Designing a minibinder against flagellar protein FlgJ

The target is FlgJ, a peptidoglycan hydrolase from Alphaproteobacteria.

Target sequence: MNPTGIRESWQAAAQSGVGVAIQQAAARTGVDFSYLLGQARIESGFDPNARARTSSATGLFQFIEQTWLATVQQHGDKHGLGWAAGAIKQGANGRYHVADPAMRKAILDMRKDPQAASAMAAEFAADNQNYLENSLGRPMESVDLYLAHFLGAGGAQKFLSAHDANPNAPAASILPAAARANRSIFYGKNGAARSFAEIRERFAAKLGGSSMPLPSPAARDYPQVQMALQETAPKVAGPSPQYARLAYLMLAQLGG

Starting binder, the first reference: MTKDELFEEFEQELFKEMLRNLKKLRELAKKEGATKEEYLEAFEELFEFYAKQFAELREKRRNA

Computed backbone of the complex, before any changes:
């Protein structure tokens, strides 16, 4: 019996795993691992096959179709999705489309591939982080990226700019259009308007990530980060007694 | 949710993922007629792959 086939099969299954997907996406883009972890939990509970009941949102990071197509078109080349990026065109109305229906389905189904979904979520977050840092002149925290995910990069910029100017101001009075679109965020159950600081704190609590300033993703894309990734990549050494004993115990637990 | 709760929840999900893949390996080894030695070697490689992921996750938790 040749064991090569069973090794190749488990390696493919393991590479489709959520753990390695999120770790690799963070490492390749410089986006904070804890942020991606928090976002995946909120969006799908770590289920790569999740499908929203009321929208096109799909997969580990719950991409809707237009956001997915846009992100893959912009970033897919860097993540082994050049075949998809090349097929996505932006029309005169600014919307993204794929001419061939079978190709369109294949590209949209990749939202269920944890590797692709995590890579695109990290690229999207890095774009938002760079935009906000350039616009606001300060480092972002994980909560700021989550606000950008929810409000869009432009909405988050307006929110955070006003927050920085007066964190205790009622946010609805400064951002009435956003408050109308997002009443449950801007108002408490008693109808009282929440301050910018209160809203930001509530988002941070949902995310569960670090409150420390994040390093810039662009600064982390240099060769030193790439070298560190190569050195921390899983390496398979020959059998060791401690792992063989542990593997045997795990086999017995599975009822082999 | 706290940072610790987030990492604990994901550690549980990673453990479930490992168990599913170990079961798939067992089923594949039976289907392909792998010897006990061939199966145990593949099992050790898969387990070591996950052991490294758990170690990395715990390190990231300490540094987050």
């Amino acid at each position: 019996m040749n064991p090569t086939g069973i090794r190749e099969s488990w390696q493919a299954a393991a590479q489709s795993g959520v753990g390695v997907a999120i770790q690799q996406a963070a490492a390749r883009t410089g986006v904070d691992f804890s942020y991606l972890l928090g976002q995946a939990r909120i969006e799908s509970g770590f289920d790569p096959n999740a499908r929203a009941r009321t929208s096109s949102a799909t997969g580990l990071f719950q991409f809707i179709e237009q956001t997915w197509l846009a992100t893959v078109q912009q970033h897919g080349d860097k993540h082994g999705l050049g075949w998809a990026a090349g097929a996505i065109k932006q029309g005169a109305n600014g919307r993204y489309h794929v001419a061939d229906p079978a190709m369109r389905k294949a590209i949209l189904d990749m939202r269920k591939d944890p590797q692709a979904a995590s890579a695109m979520a990290a690229e999207f977050a890095a774009d938002n982080q760079n935009y906000l840092e350039n616009s606001l002149g300060r480092p972002m925290e994980s909560v700021d990226l989550y606000l950008a995910h929810f409000l869009g990069a432009g909405g988050a910029q307006k929110f955070l700019s006003a927050h920085d100017a007066n964190p205790n101001a009622p946010a609805a009075s400064i951002l009435p259009a956003a408050a109308r679109a997002n009443r449950s965020i801007f108002y408490g159950k008693n109808g009282a308007a929440r301050s910018f600081a209160e809203i930001r704190e509530r988002f941070a609590a949902k995310l569960g990530g670090s409150s420390m300033p994040l390093p810039s993703p662009a600064a982390r894309d240099y060769p030193q980060v790439q070298m560190a990734l190569q050195e921390t990549a899983p390496k398979v050494a020959g059998p060791s007694p401690q792992y063989a004993r542990l593997a045997y115990l795990m086999l017995a637990q599975l009822g082999g | 949710m706290t940072k610790d709760e987030l990492f604990e929840e994901f550690e549980q999900e990673l453990f479930k993922e490992m168990l599913r893949n170990l079961k798939k390996l067992r089923e594949l080894a039976k289907k392909e007629g792998a010897t006990k030695e061939e199966y145990l070697e593949a099992f050790e490689e898969l387990f070591e792959f996950y052991a490294k992921q758990f170690a990395e996750l715990r390190e990231k938790r300490r540094n987050a």

The structures and binding effects described here may be plausible, but all are computed and none is measured.

1. What happens when the binder takes Leu25Tyr and Glu32Ser? Prediction: computed binding goes down. In the reference, Leu25 rests against target Ile6 and Trp10, and Glu32 against target Met1 and Ile6. Tyrosine may be too bulky here, or serine too short, but the mutant cannot be placed reliably. Neither edit is kept.

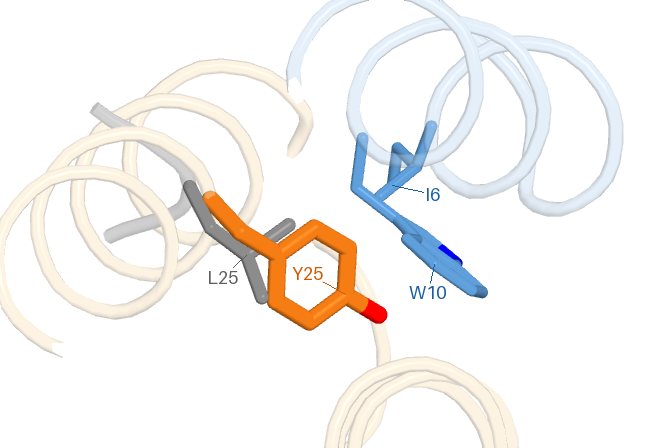
Leu25Tyr beside target Ile6 and Trp10, with the old side chain gray, the new one orange and target residues blue. Each close-up shows one of several predicted models, with close polar atoms joined by dashes; the text follows the consensus of the predictions, so the two can differ.

2. How does the binder fare with Glu45Trp and Ala51Gly? Prediction: it is expected to be a weaker binder, and the reference stands. Glu45 touches target Trp10 and forms a salt bridge with target Arg7, which tryptophan cannot do. Ala51 has no steady contact, but glycine may loosen the second helix. The mutant's position is uncertain, so both explanations are inferences.

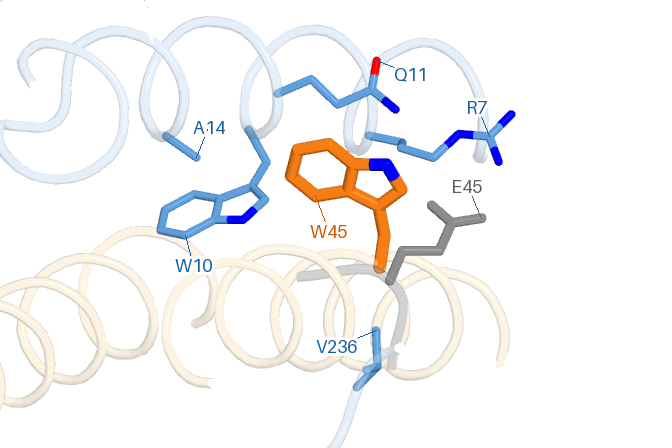
Glu45Trp with target Arg7, Trp10, Gln11, Ala14 and Val236.

3. What follows from Asn21Thr and Leu28Ala? Prediction: computed binding is about the same. Asn21 only grazes target Ala13 and Ala14, whereas threonine settles against target Trp10. Ala28 still reaches target Ile6, as leucine did. The gain may be offset elsewhere, since binder Glu45 leaves Trp10 and binder Gln53 loses its hydrogen bond to the target Val20 backbone. The reference stays.

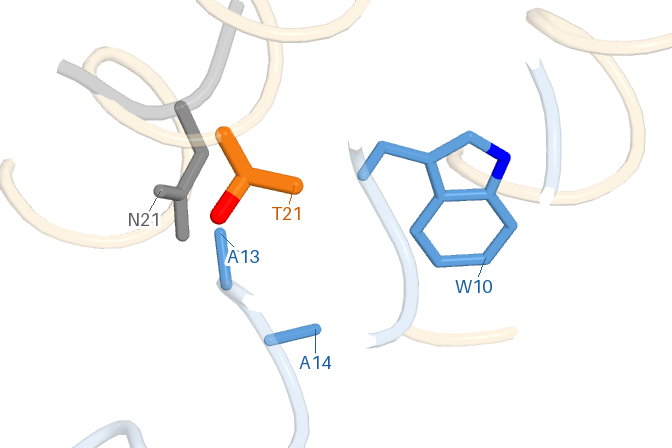
Asn21Thr near target Trp10, Ala13 and Ala14.

4. What do Leu46Val and Gln53Thr do? Prediction: computed binding falls, so both are dropped. Leu46 lies against target Trp10, and Gln53 touches target Val20 and hydrogen-bonds to its backbone. Both replacements are shorter and branch at the beta carbon, which may cost reach and helix stability. No dependable binding arrangement emerges.

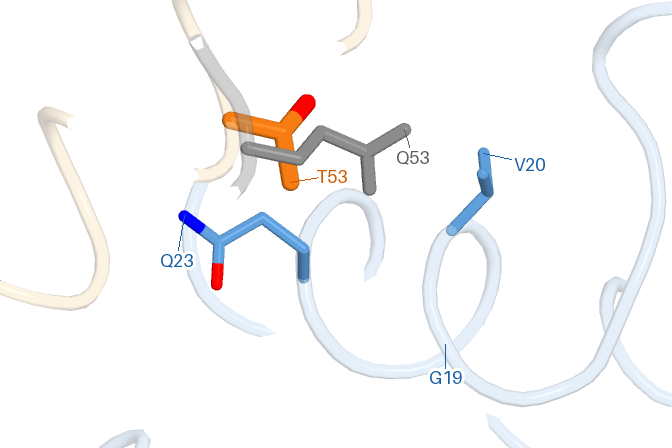
Gln53Thr with target Gly19, Val20 and Gln23.

5. How do Thr2Ile and Leu57Lys affect the binder? Prediction: computed binding holds roughly level, and neither edit is adopted. Thr2 brushes target Gly208 and Leu57 leans on target Phe33, while neither replacement keeps a steady contact. The binder also docks differently, so this does not show that the old contacts are dispensable.

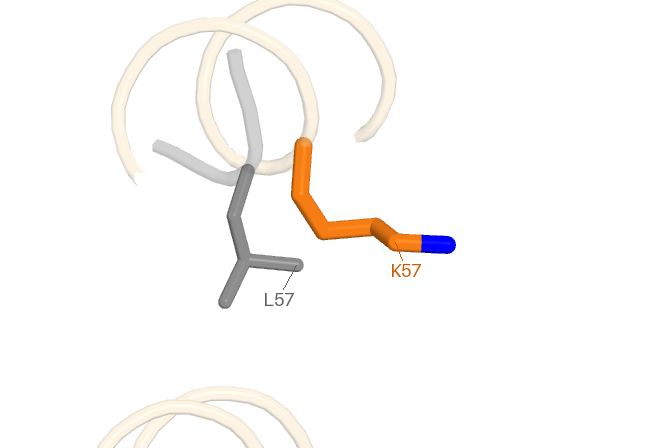
Leu57Lys, with the old binder laid onto the new pose and no target residue close enough to draw.

6. What comes of Glu38Met and Phe47His? Prediction: a weaker binder is expected, and the reference remains. Glu38 touches target Pro3, and Phe47 sits against target Tyr243 and Met250. The smaller, more polar histidine may suit that hydrophobic pair less well, though the edits come together and the mutant's placement is unreliable.

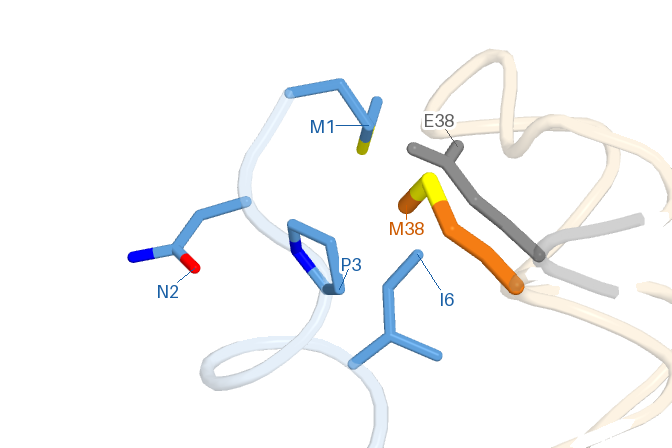
Glu38Met near target Met1, Asn2, Pro3 and Ile6.

7. What is the effect of Leu6Ile and Met18Ile? Prediction: down goes computed binding, and both are discarded. Leu6 fits against target Leu37, Gly38 and Arg41, while Met18 just skims target Met250. Isoleucine is hydrophobic too, but its branch near the backbone may fit the first helix or this surface poorly. The model finds no trustworthy fit.

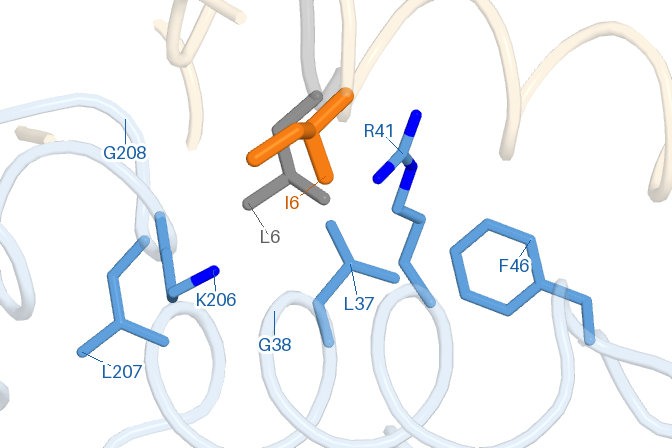
Leu6Ile among target Leu37, Gly38, Arg41, Phe46, Lys206, Leu207 and Gly208.

8. What about Thr2Arg and Leu40Ile? Prediction: this mutant is expected to be a weaker binder and is set aside. Thr2 only brushes target Gly208, and Leu40 has no lasting contact. These contacts do not explain the decline, and the mutant's docking is too uncertain to help.

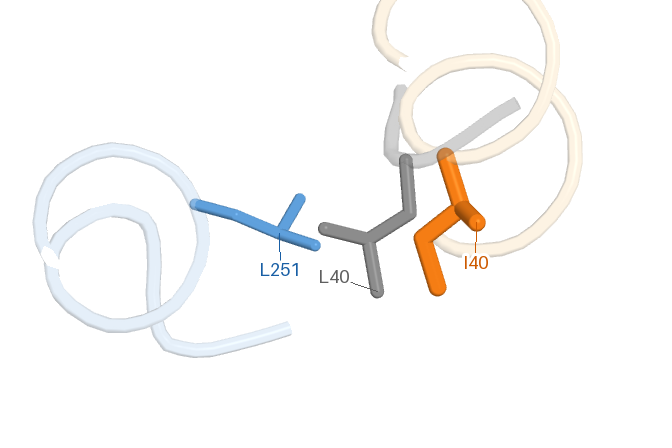
Leu40Ile near target Leu251.

9. What does Asn21Thr do alongside Leu22Ile? Prediction: computed binding hardly changes, so the reference is retained. Thr21 again meets target Trp10, while Ile22 gives up leucine's faint touch on target Met250. The binder shifts, and its Phe10 gains target Phe33, but its Glu45 leaves Trp10 and its Gln53 leaves target Val20. Gains and losses may cancel.

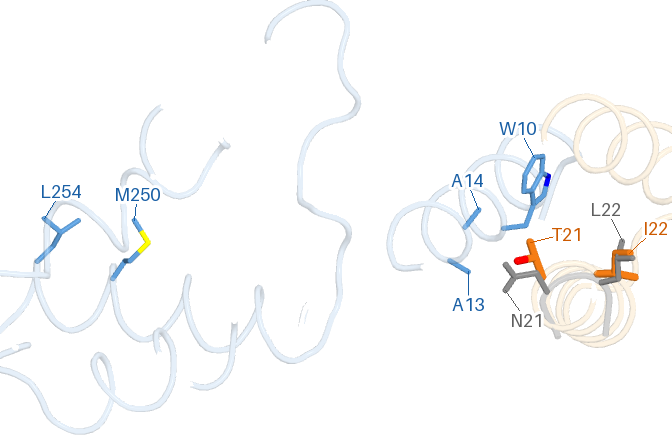
Asn21Thr and Leu22Ile with target Trp10, Ala13, Ala14, Met250 and Leu254.

10. Where do Glu13Ile and Leu46Met lead? Prediction: computed binding goes up, and this mutant becomes the reference. Ile13 keeps glutamate's contact with target Phe46, probably suiting the ring better as an uncharged, hydrophobic group. Met46, long and flexible, stays on target Trp10. Binder Glu9, Phe10 and Leu14 gain target Phe46, Phe33 and Gly19 respectively, although backbone hydrogen bonds to target Ala205 and Val20 disappear. Neither edit can be credited alone.

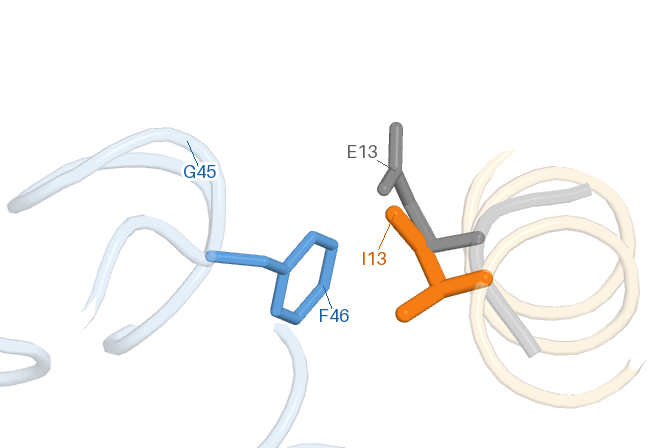
Glu13Ile beside target Gly45 and Phe46.

11. What results from Met1Asn and Arg58Trp? Prediction: computed binding goes down, and neither is carried forward. In the reference, binder Met1 rests on target Arg41, and Arg58 hydrogen-bonds to target Gln242 and Tyr243. Neither replacement holds a steady contact, and the binder shifts. Asparagine may lack the reach, and tryptophan lacks arginine's flexible, charged tip.

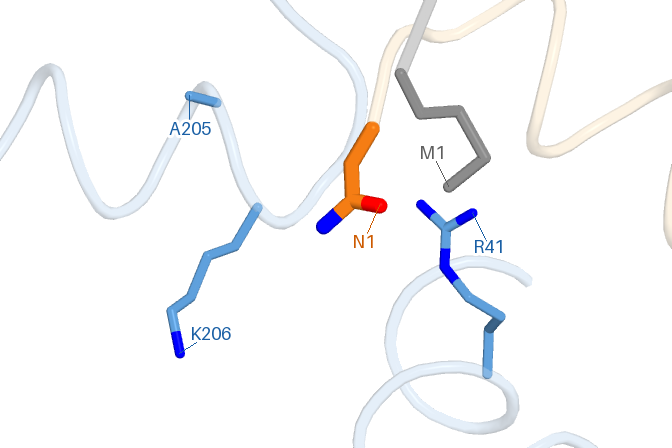
Met1Asn near target Arg41, Ala205 and Lys206.

12. How does the binder respond to Glu17Asp and Leu28Ala? Prediction: it is expected to be a much stronger binder and becomes the reference. Glu17 touches target Gly17 and hydrogen-bonds to the target Gly19 backbone. The shorter aspartate keeps both and adds the target Val18 backbone. Ala28 now only grazes target Ile6 and Ser9, while binder Ile13 gains target Val18 and binder Asn21 engages target Trp10. Since Leu28Ala brought no gain in mutant 3, Asp17 is the likelier cause, though it is never tested alone.

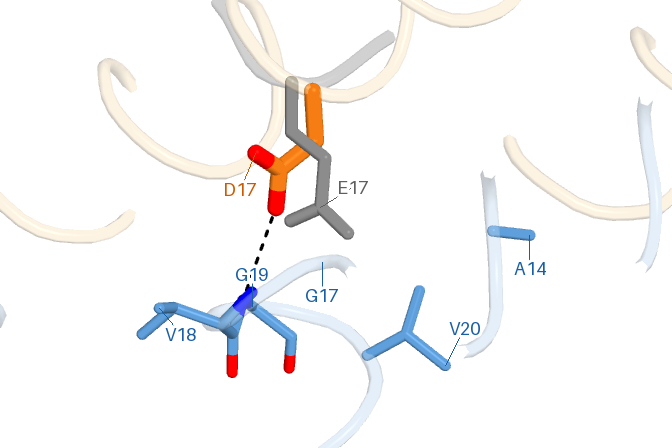
Glu17Asp with target Ala14, Gly17, Val18, Gly19 and Val20.

13. What happens with Phe7Leu and Phe49Val? Prediction: computed binding drops steeply, and both are rejected. Phe7 covers target Phe33, Ser34 and Leu37, and Phe49 covers target Trp10, Ala14 and Val20. Smaller side chains probably leave gaps in these largely hydrophobic patches. The mutant has no reliable placement, and either edit could be responsible.

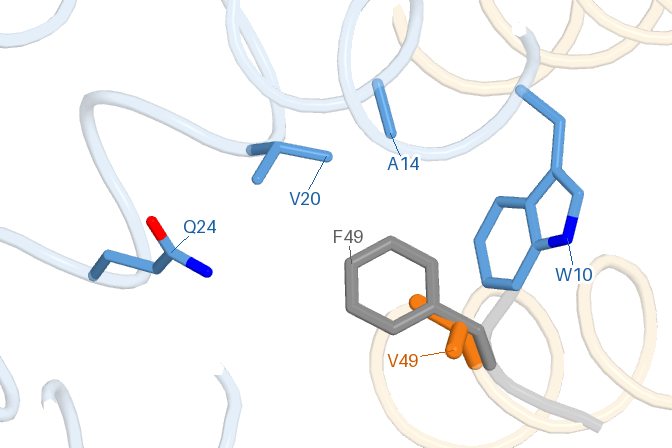
Phe49Val, laid onto the earlier design's pose, with target Trp10, Ala14, Val20 and Gln24.

14. What do Leu14Ile and Ala28Glu bring? Prediction: a weaker binder is expected, leaving the reference unchanged. Ile14 still touches target Gly19, and Glu28 presses on target Ile6, which alanine only grazed. Despite new contacts elsewhere, binder Asp17 loses target Gly17 and its hydrogen bonds to the Val18 and Gly19 backbone, which plausibly explains the decline.

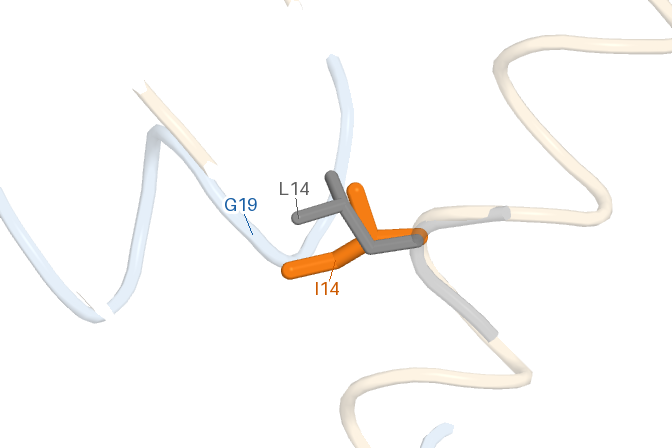
Leu14Ile beside target Gly19, with the old binder laid onto the new pose.

15. How does Asn21Thr fare with Lys52Gln? Prediction: computed binding rises, and both are kept. Asn21 touches target Trp10 and Ala13 and hydrogen-bonds to the Trp10 backbone. Threonine gives up that bond but extends its contact to target Ala14, which binder Tyr50 also gains. Position 52 makes no steady contact before or after. Mutants 3 and 9 carried Thr21 without improving, so the benefit may depend on earlier edits or on Gln52.

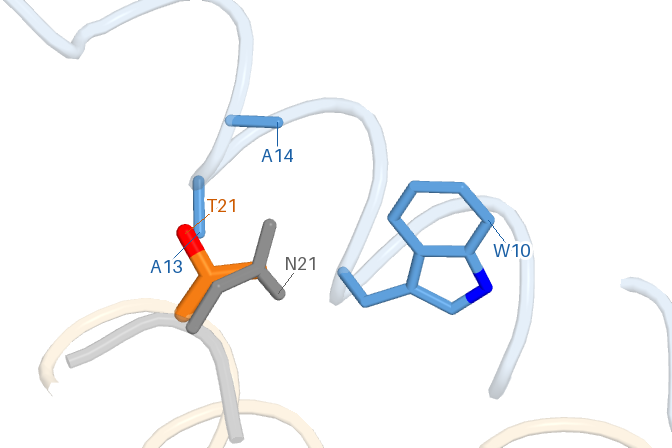
Asn21Thr against target Trp10, Ala13 and Ala14.

The best design is mutant 15, which carries Glu13Ile, Glu17Asp, Asn21Thr, Leu28Ala, Leu46Met and Lys52Gln. Its interface is modelled with confidence, and it is expected to be a far stronger binder than the start.

Final sequence: MTKDELFEEFEQILFKDMLRTLKKLREAAKKEGATKEEYLEAFEEMFEFYAQQFAELREKRRNA

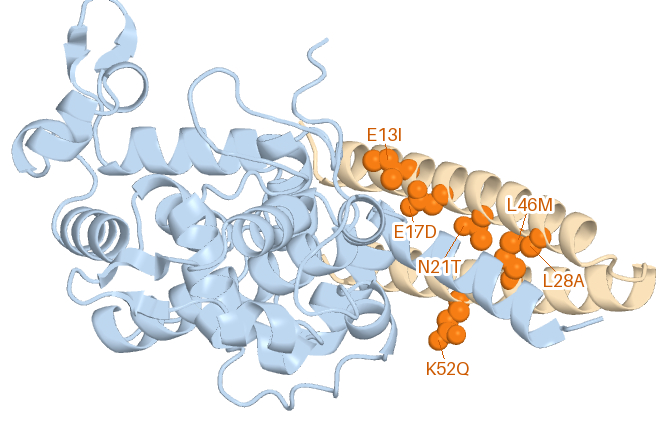
The final complex, with the target pale blue, the binder pale orange and side chains that differ from the start as orange spheres.

What does this target want? The predictions favor hydrophobic cover for two patches, with a polar anchor between them. Binder Leu6, Phe7, Phe10 and Ile13 cover the patch formed by target Phe33, Leu37, Arg41 and Phe46. Binder Thr21, Leu25, Met46 and Phe49 surround target Trp10. The anchor is a short acidic side chain, binder Asp17, hydrogen-bonded to the backbone of target Val18 and Gly19. The predictions also favor keeping binder Glu45 for its salt bridge with target Arg7, and a small residue suffices at position 28.

Because every edit has a partner, the cautions apply to pairs. The predictions argue most strongly against shrinking binder Phe7 and Phe49 together. They also disfavor the pairs that put aromatic bulk at binder position 25, 45 or 58, histidine at 47, or beta-branched side chains at 6, 14, 40 or 46, and they warn against dislodging Asp17.